The target is a winged helix-turn-helix domain-containing protein from Nitrincola.

Target sequence: MTDTYHSTDLSLTAQRSRLLKHFVIIGHVSTIEARDELNIMHPAGRVMELRDAGFIIPMVWEWQDDHNGRPHKIGRYHYFGARACLRKRLAEVLA

Starting antibody Fv, with heavy (HC) and light (LC) chains each numbered sequentially: VH: EVQLQQSGAELVKPGASVKLSCKASGYTFTASNMHWVKQRPGQGLEWIGLINPLEEVSYYNEKFKTRATLTVDKSSSTAYMQLSSLTSEDSAVYYCARMERGGRRSYFDVWGTGTTVTVSS VL: QIVLTQSPALMAASPGEKVTITCSVSSSSRFSYLHWYQQKSETSPKPWIYGTSNLASGVPIRFSGSGSGTSYSLTISSLEAEDAATYYCQQYGNTVLTFGGGTKLEIK

Computed backbone of the complex, before any changes:
């Protein structure tokens, strides 16, 4: 268990597991949120790995201000599910 | 118009199991996750877990992981929670609740009617 | 695990008074999605305030929500008798859903 929002496990398997759990609960995450709240070091890389495995995760652009108040386009990933062949694997990750 | 109708009160003995039901109406059952929440008298609300009714995958609070099982019947738009190895600490009202997930609004927008479970020896 | 601490646990106020209920979160989150539910005796909770400051459908405009980081509040600008209830905060963070312990609001 963690004492905070952050997981300290930075292995790629752990990062993908946290991302999938988040997707099942919430259904979407921005790159900033994934890094800051899920401790996903490289969100685009983790999403690409999940897409390659067969998870359906399109991205939509949205505007968010940076620390200077200037708007920037930020990617937001949306979870549209897993191919049927992956549901056992998903259940194992969520266990 | 959206309703979550839960099954009636249960009186059970320690060590037994109980299976609670939650019938959804007024929306597309498979479009939203179904969550379960426990409320002991005077102790507030505790999240048990969720099930995605389309994919039929469940995710649990660690405290309940070994004793709770969430299932659905898509054809009847009904969610179920089975809780095993009951103790007096499981005496509570159990709610099903739908999570609204639009934008950044991950909150429970519809709650079921609640089922009271009483565990007594 | 994230802990939500509500204060006070119990309070009473007179009709017309301004009431403020607080919810403290054990660690800050960019997911500042703190939500409030109202529950009256022997009824199911109702969504009340979502996303920190948005009123759920049917909630009177005398209610407001605010906060950021680790400190959030629900305010009633002018208390009415029907506002007597228990209020719960809730937050999602890092794959966990957590409720506060509740604040019971009574009418004097």
């Amino acid at each position: 268990m963690t004492d905070t929002y952050h997981s300290t496990d930075l292995s790629l398997t752990a990062q993908r597991s946290r991302l999938l759990k988040h997707f099942v609960i919430i259904g979407h995450v921005s790159t900033i949120e994934a890094r800051d709240e899920l401790n996903i070091m490289h969100p685009a890389g983790r999403v690409m790995e999940l897409r390659d495995a067969g998870f359906i995760i399109p991205m939509v652009w949205e505007w968010q201000d940076d620390h200077n108040g200037r708007p920037h386009k930020i990617g937001r990933y949306h979870y549209f599910g897993a191919r049927a062949c992956l549901r056992k694997r998903l259940a194992e990750v969520l266990a | 118009e959206v309703q979550l109708q839960q099954s009636g009160a249960e009186l059970v003995k320690p060590g037994a199991s109980v299976k609670l039901s939650c019938k959804a109406s007024g929306y597309t059952f498979t479009a939203s996750n179904m969550h379960w929440v426990k409320q002991r008298p005077g102790q507030g609300l505790e999240w048990i877990g969720l099930i995605n009714p389309l994919e039929e995958v469940s995710y649990y609070n660690e405290k309940f992981k070994t004793r709770a099982t969430l299932t659905v019947d898509k054809s009847s738009s009904t969610a179920y929670m089975q809780l095993s190895s009951l103790t007096s600490e499981d005496s509570a009202v159990y709610y099903c609740a739908r999570m609204e997930r639009g934008g950044r609004r991950s909150y429970f927008d519809v709650w079921g009617t609640g089922t009271t479970v009483t565990v007594s020896s | 695990q994230i802990v939500l601490t509500q204060s006070p646990a119990l309070m009473a106020a007179s009709p017309g008074e301004k009431v403020t209920i607080t919810c403290s979160v054990s660690s800050s989150s960019r997911f500042s999605y703190l939500h409030w539910y109202q529950q009256k005796s022997e009824t199911s909770p109702k969504p009340w305030i979502y996303g920190t400051s948005n009123l759920a459908s049917g909630v009177p405009i005398r209610f407001s929500g605010s906060g950021s980081g680790t400190s959030y509040s629900l305010t009633i600008s002018s208390l009415e008798a029907e506002d007597a209830a228990t209020y719960y905060c809730q937050q999602y963070g890092n794959t966990v859903l957590t409720f506060g312990g509740g604040t019971k609001l009574e009418i004097k």

All structures and binding effects here are model predictions, so experiments might show something different.

What's the verdict on LC T95Y, in CDR-L3? Favourable: predicted binding improves. The threonine rests against target K21 alone, whereas tyrosine also reaches target Y5, H22, I25 and I26 and hydrogen-bonds to H22. The pose shifts, with LC Y92 giving up target H22 and I25 while HC E55 gains target R87 and L90. A large ring with a polar tip seems to suit this partly hydrophobic helix face. This design becomes the template.

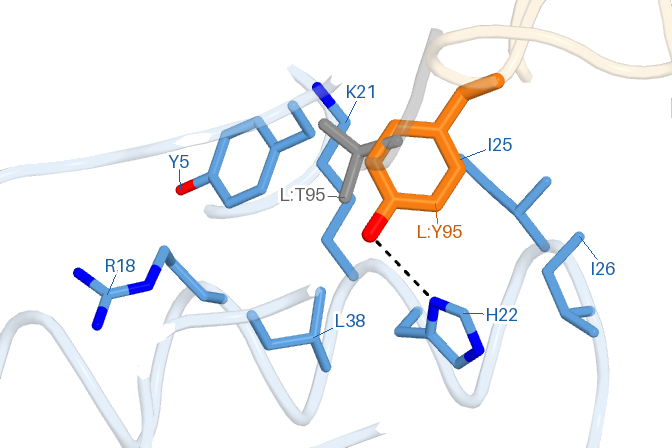
LC T95Y, with the old side chain in gray, the new one in orange, and target residues including K21, H22, I25 and I26 in blue. Dashes in these pictures mark polar contacts in a single prediction; a bond that most other predictions lack is treated as absent in the text.

Is the effect of LC S27R on affinity positive, negative, or null? Null, as predicted. Neither residue makes a lasting contact from this CDR-L1 position, so the added charge has no evident partner. LC R30 loses its salt bridge to target D36 at no apparent net cost. The template keeps serine.

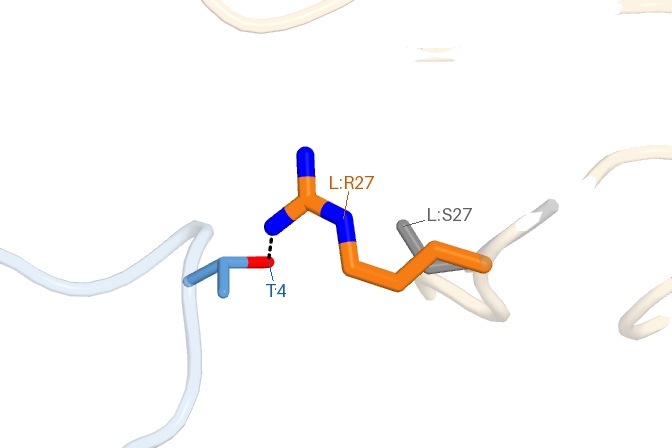
LC S27R near target T4, with the old binder laid onto the new pose.

Does HC S106N, in CDR-H3, hurt or help binding? It is predicted to help. Serine only grazes target I26, but asparagine hydrogen-bonds to the I26 backbone and to target H28. Its longer side chain, whose amide can both donate and accept hydrogen bonds, probably spans a gap that serine cannot. HC L50 loses touch with target I25, but the mutation joins the template.

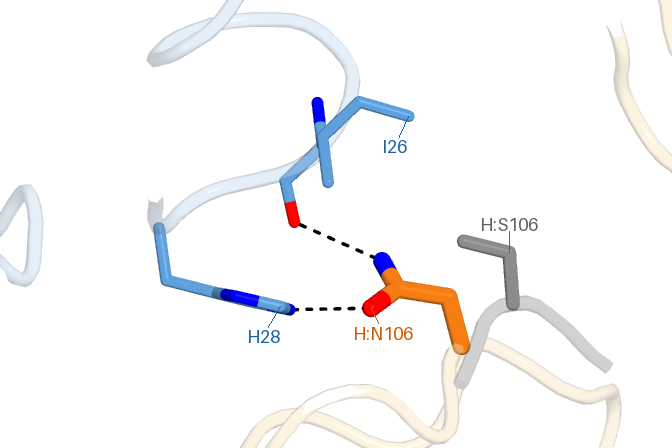
HC S106N beside target I26 and H28.

Does the HC N33H variant show enhanced affinity over the template? No, its predicted affinity is diminished. This CDR-H1 asparagine hydrogen-bonds to the backbone of target V24 and I25, which histidine merely brushes. LC Y95 also loses target Y5. Hydrogen bonds demand precise geometry, and the ring likely cannot place its nitrogens where the amide sits. Asparagine stays.

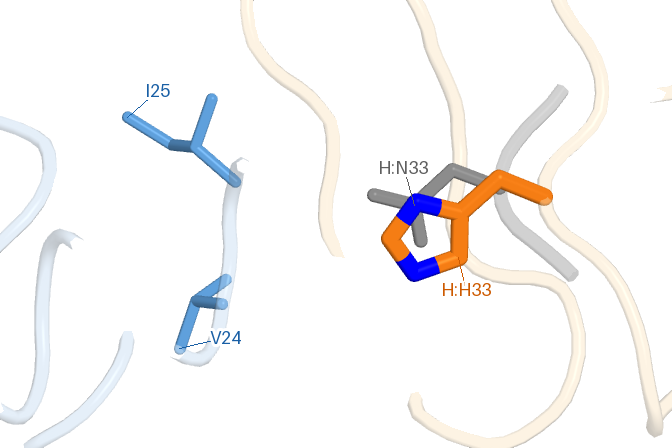
HC N33H beside target V24 and I25.

What's the verdict on LC N94R together with LC Y95D? Unfavourable, with weaker predicted binding. Where asparagine skims the target's N-terminal stretch, arginine lies against target Y5 and forms a salt bridge with target E37. Aspartate, however, keeps none of the tyrosine's contacts. HC L50 and LC Y92 regain target I25, while HC N33 loses its bond there. Removing the ring is the likelier cause, though this design alone cannot separate the mutations. Neither is kept.

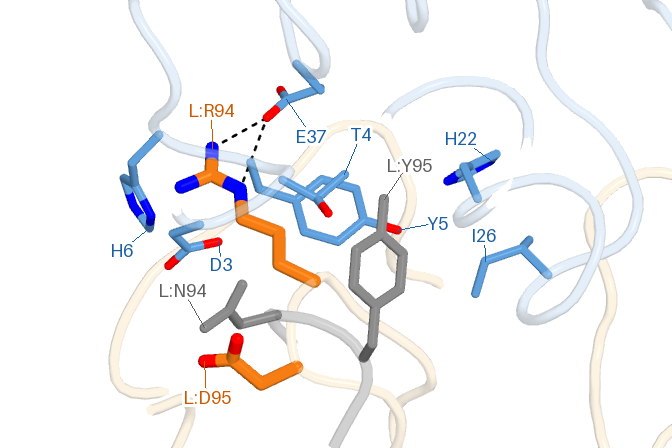
LC N94R and Y95D with target residues including Y5, H22, I26 and E37.

Is the combined effect of HC Y59L and HC G102Y positive, negative, or null? Negative, by prediction. In CDR-H2, leucine retains target I25 but loses the tyrosine's reach to target K21 and L94. In CDR-H3, glycine lightly touches target H28 and H78, and its bulky replacement finds no steady partner. HC N106 also loses its hydrogen bonds, and HC E55 its bond to target R87. Either mutation could be responsible, and both are dropped.

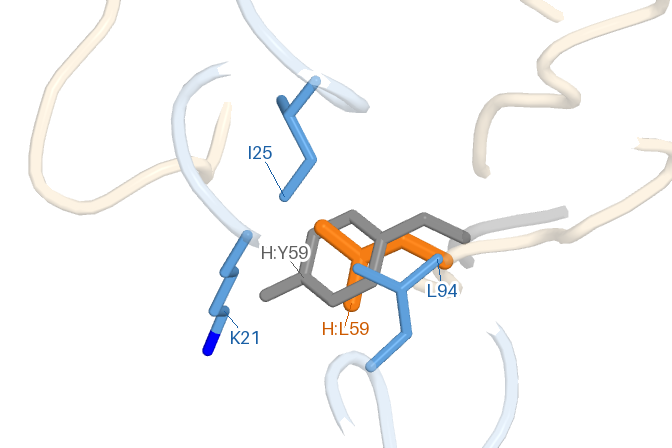
HC Y59L with target K21, I25 and L94.

Does HC R101P hurt or help binding? In the model, it hurts. This CDR-H3 arginine hydrogen-bonds to the backbone of target G27 and Y79 and leans on target F80, all in loops. Proline has neither the reach nor the hydrogen-bond donors and makes no stable contact. The bond from HC N106 to target H28 goes too, and the template keeps arginine.

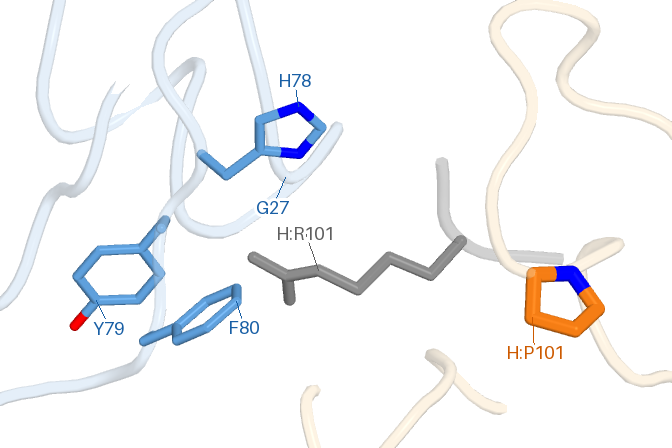
HC R101P with target G27, H78, Y79 and F80.

Does LC N94R on its own enhance affinity over the template? No, predicted affinity is comparable. Arginine settles against target D3, T4 and Y5, which asparagine only skims, yet the closer contact brings no evident benefit and is not carried forward. This points to LC Y95D as the damaging half of the earlier pair.

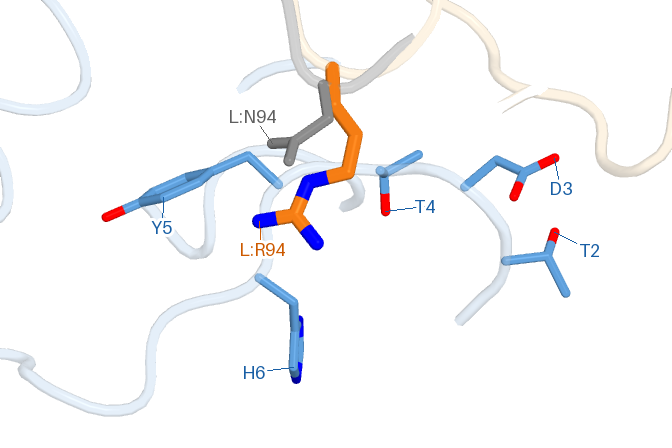
LC N94R with target residues T2 through H6.

What's the verdict on HC G102P? Neutral: predicted binding is about the same. The glycine's faint contact with target H28 and H78 disappears, as does the backbone hydrogen bond from HC G103 to H28. This part of CDR-H3 appears to tolerate a stiffer residue, and that bond seems dispensable. The template is unchanged.

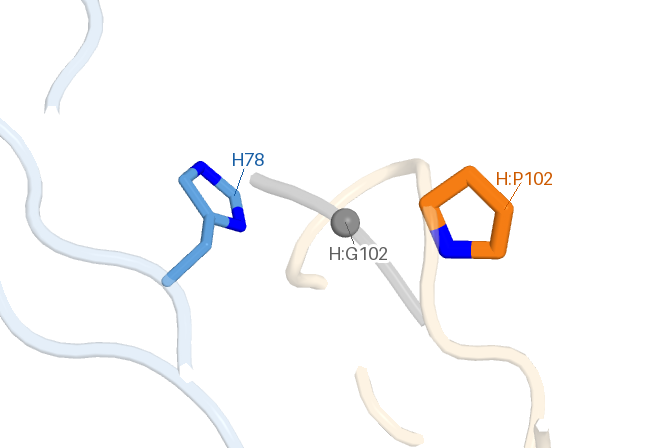
HC G102P near target H78.

Is the effect of HC E55K plus LC Y95W positive, negative, or null? Strongly negative in the prediction. The model cannot place this binder reliably, so there are no new contacts to read. In the template, HC E55 in CDR-H2 hydrogen-bonds to target Y79, A82 and R87 and touches L90, while LC Y95 fits against the helix around target H22. Reversing the charge, enlarging the ring, or both could upset these fits. Neither mutation is kept.

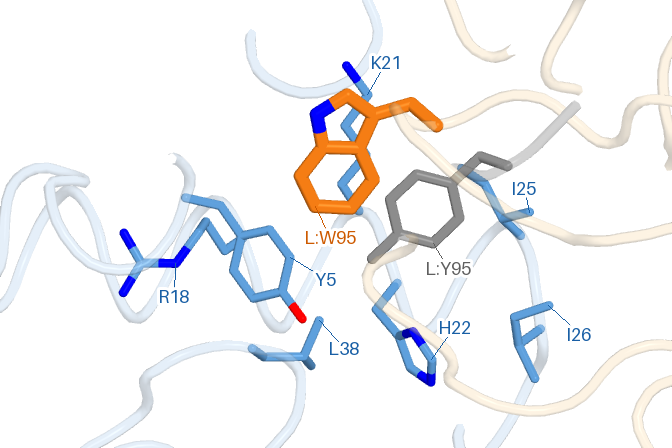
LC Y95W with target residues including K21, H22, I25 and I26.

Does HC V57I, in CDR-H2, hurt or help binding? It is predicted to hurt. Valine contacts target L94, and isoleucine contacts both L90 and L94 on the same target helix. Extra hydrophobic contact would ordinarily look useful, so the contacts do not explain this result. The mutation is dropped.

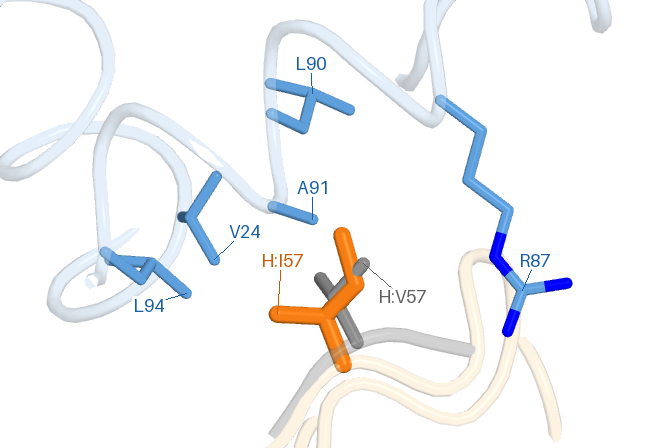
HC V57I with target V24, R87, L90, A91 and L94.

Does the HC R101L variant show enhanced affinity over the template? No, computed affinity is diminished. Leucine cannot reproduce the arginine's hydrogen bonds to target G27 and Y79, and it does not hold on to target F80 either. HC N33 also loses its bond to target I25. Hydrophobic bulk seems a poor substitute for a long donor here, so arginine stays.

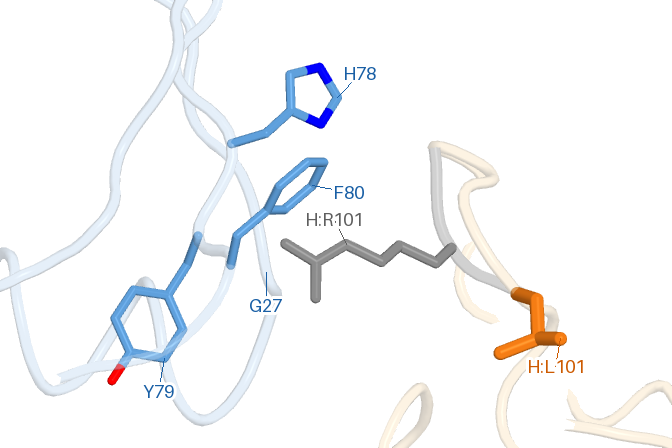
HC R101L with target G27, H78, Y79 and F80.

What's the verdict on HC N33K combined with LC N94R? Unfavourable, with weaker binding expected. Lysine lies against target I25 but forfeits the asparagine's bonds to the V24 and I25 backbone, while the arginine rests on target Y5. Since LC N94R alone is neutral, the lysine is the probable cause. Like histidine, it can donate hydrogen bonds yet fails to replace the amide. Both mutations are left out.

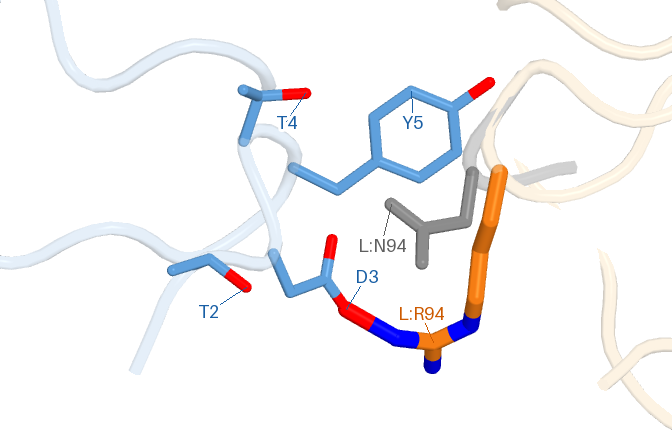
LC N94R with target T2, D3, T4 and Y5.

Is the effect of HC Y59E on affinity positive, negative, or null? Negative, according to the model. Glutamate forms a salt bridge with target K21 and still touches I25, but loses target L94. Nearby, HC L54 gains target R87 and HC V57 gains target V24, while HC E55 loses its bond to R87. A charge pair, which must compete with water, apparently does not make up for the broad aromatic surface. Tyrosine stays.

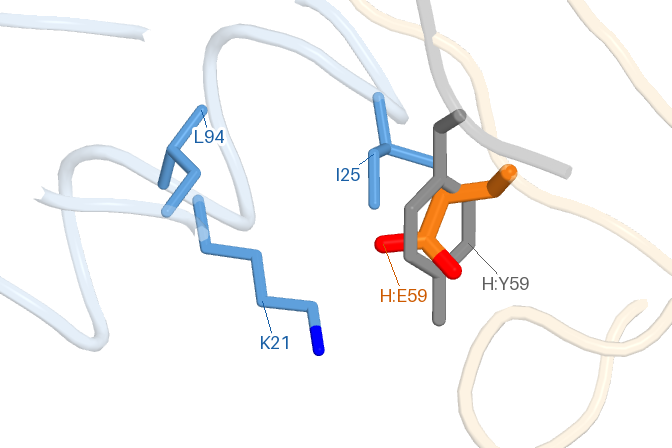
HC Y59E with target K21, I25 and L94.

Does HC R101G hurt or help binding? It hurts predicted binding badly. With no side chain, the position loses target G27, Y79 and F80, and LC Y95 slips off target Y5. Proline and leucine forfeit the same arginine contacts with a smaller penalty, so glycine may also leave CDR-H3 too flexible. The template again keeps arginine.

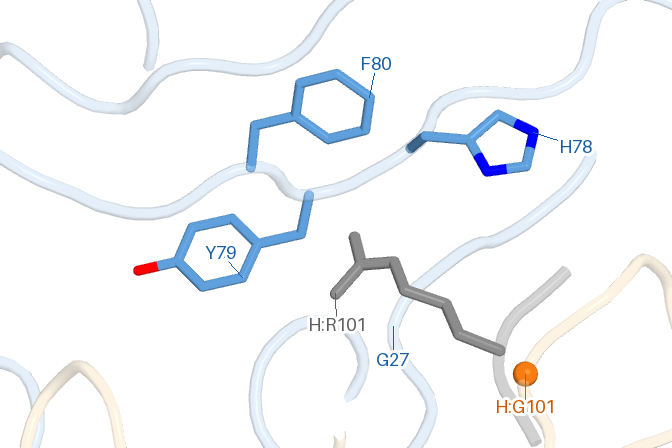
HC R101G with target G27, H78, Y79 and F80.

Does the design with HC V57L and HC G102H show enhanced affinity over the template? Yes, predicted affinity is enhanced. Where valine meets only target L94, leucine lies along R87, L90, A91 and L94 of that helix, and the HC E56 backbone gains a hydrogen bond to target R87. The histidine makes no lasting contact. Bonds from HC E55 to target A82 and from HC G103 to target H28 are lost, as is the contact of LC Y95 with target Y5.

Leucine branches farther from the backbone than valine or isoleucine, which may fit this helix better. Neither mutation is tried alone, however, so the credit cannot be assigned. Both enter the template.

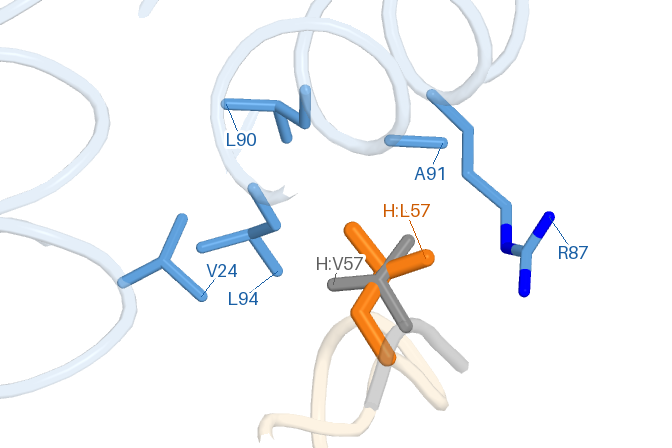
HC V57L with target V24, R87, L90, A91 and L94.

What's the verdict on HC S58A, in CDR-H2? Neutral, with predicted binding essentially unchanged. Serine and alanine each only graze target L94, so the hydroxyl seems to contribute little. The template keeps serine.

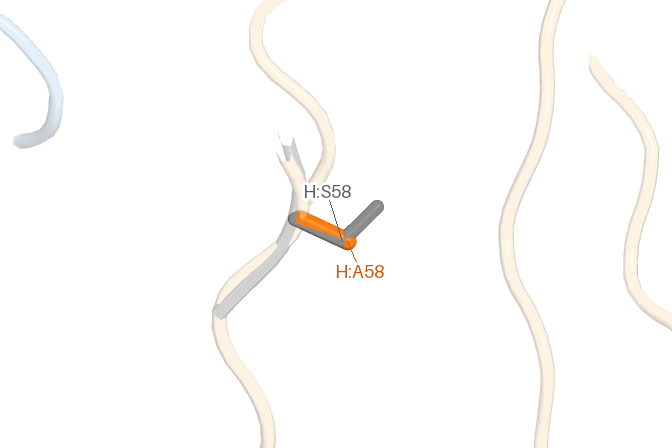
HC S58A, with no target residue close enough to be drawn.

Is the effect of HC N33H on the updated template positive, negative, or null? The prediction is again negative. Histidine gives up the backbone bonds to target V24 and I25, and this time HC N52 loses its hold on V24 too. HC E55 trades contact with target L90 for a bond to target A82, and HC K74 comes near the like-charged target R87. The repeated loss supports a preference for the amide, which stays.

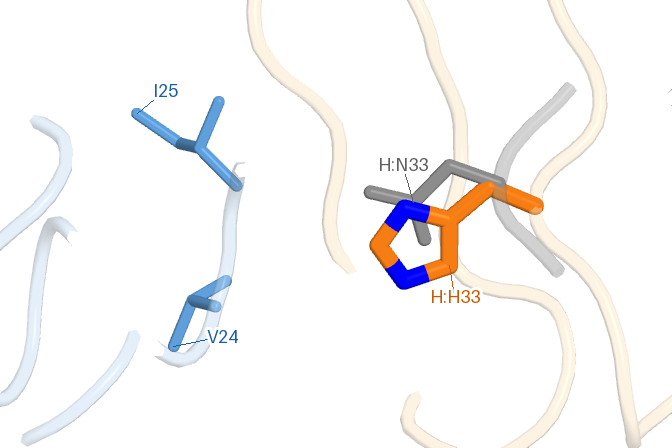
HC N33H beside target V24 and I25.

The best design overall carries LC T95Y with HC V57L, G102H and S106N. It is predicted to bind far better than the starting antibody, and its interface is modelled with confidence.

Final sequence: VH: EVQLQQSGAELVKPGASVKLSCKASGYTFTASNMHWVKQRPGQGLEWIGLINPLEELSYYNEKFKTRATLTVDKSSSTAYMQLSSLTSEDSAVYYCARMERHGRRNYFDVWGTGTTVTVSS VL: QIVLTQSPALMAASPGEKVTITCSVSSSSRFSYLHWYQQKSETSPKPWIYGTSNLASGVPIRFSGSGSGTSYSLTISSLEAEDAATYYCQQYGNYVLTFGGGTKLEIK

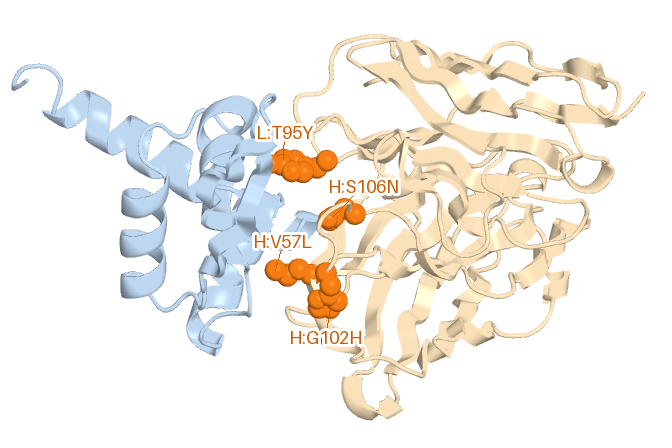
The final complex, with the target in pale blue, the binder in pale orange, and side chains that differ from the start as orange spheres.

Against this target, the predictions favor a binder that covers the helix face around target K21, H22, I25 and I26 with aromatic rings. Tyrosine at LC 95 supplies both surface and a hydrogen bond to target H22, supported by tyrosine at HC 59. LC F31 and Y92 also touch this face, though they are never varied. Along the target helix from R87 to L94, the favored design has leucine at HC 57, introduced together with HC H102, and retains HC E55.

The predictions also favor well-placed hydrogen-bond donors facing the target's exposed backbone: asparagine at HC 33 for target V24 and I25, asparagine at HC 106 for target I26 and the nearby H28, and arginine at HC 101 for target G27 and Y79.

They disfavor replacing HC R101, above all with glycine, as well as histidine or lysine at HC 33, isoleucine at HC 57, acidic residues at HC 59 or LC 95, and the pairing of HC E55K with LC Y95W. The single mutations tried at LC 27, LC 94, HC 58 and HC 102 make little difference. A new salt bridge or extra contact does not by itself improve predicted binding, particularly when it costs an aromatic ring or a bond to the target's backbone.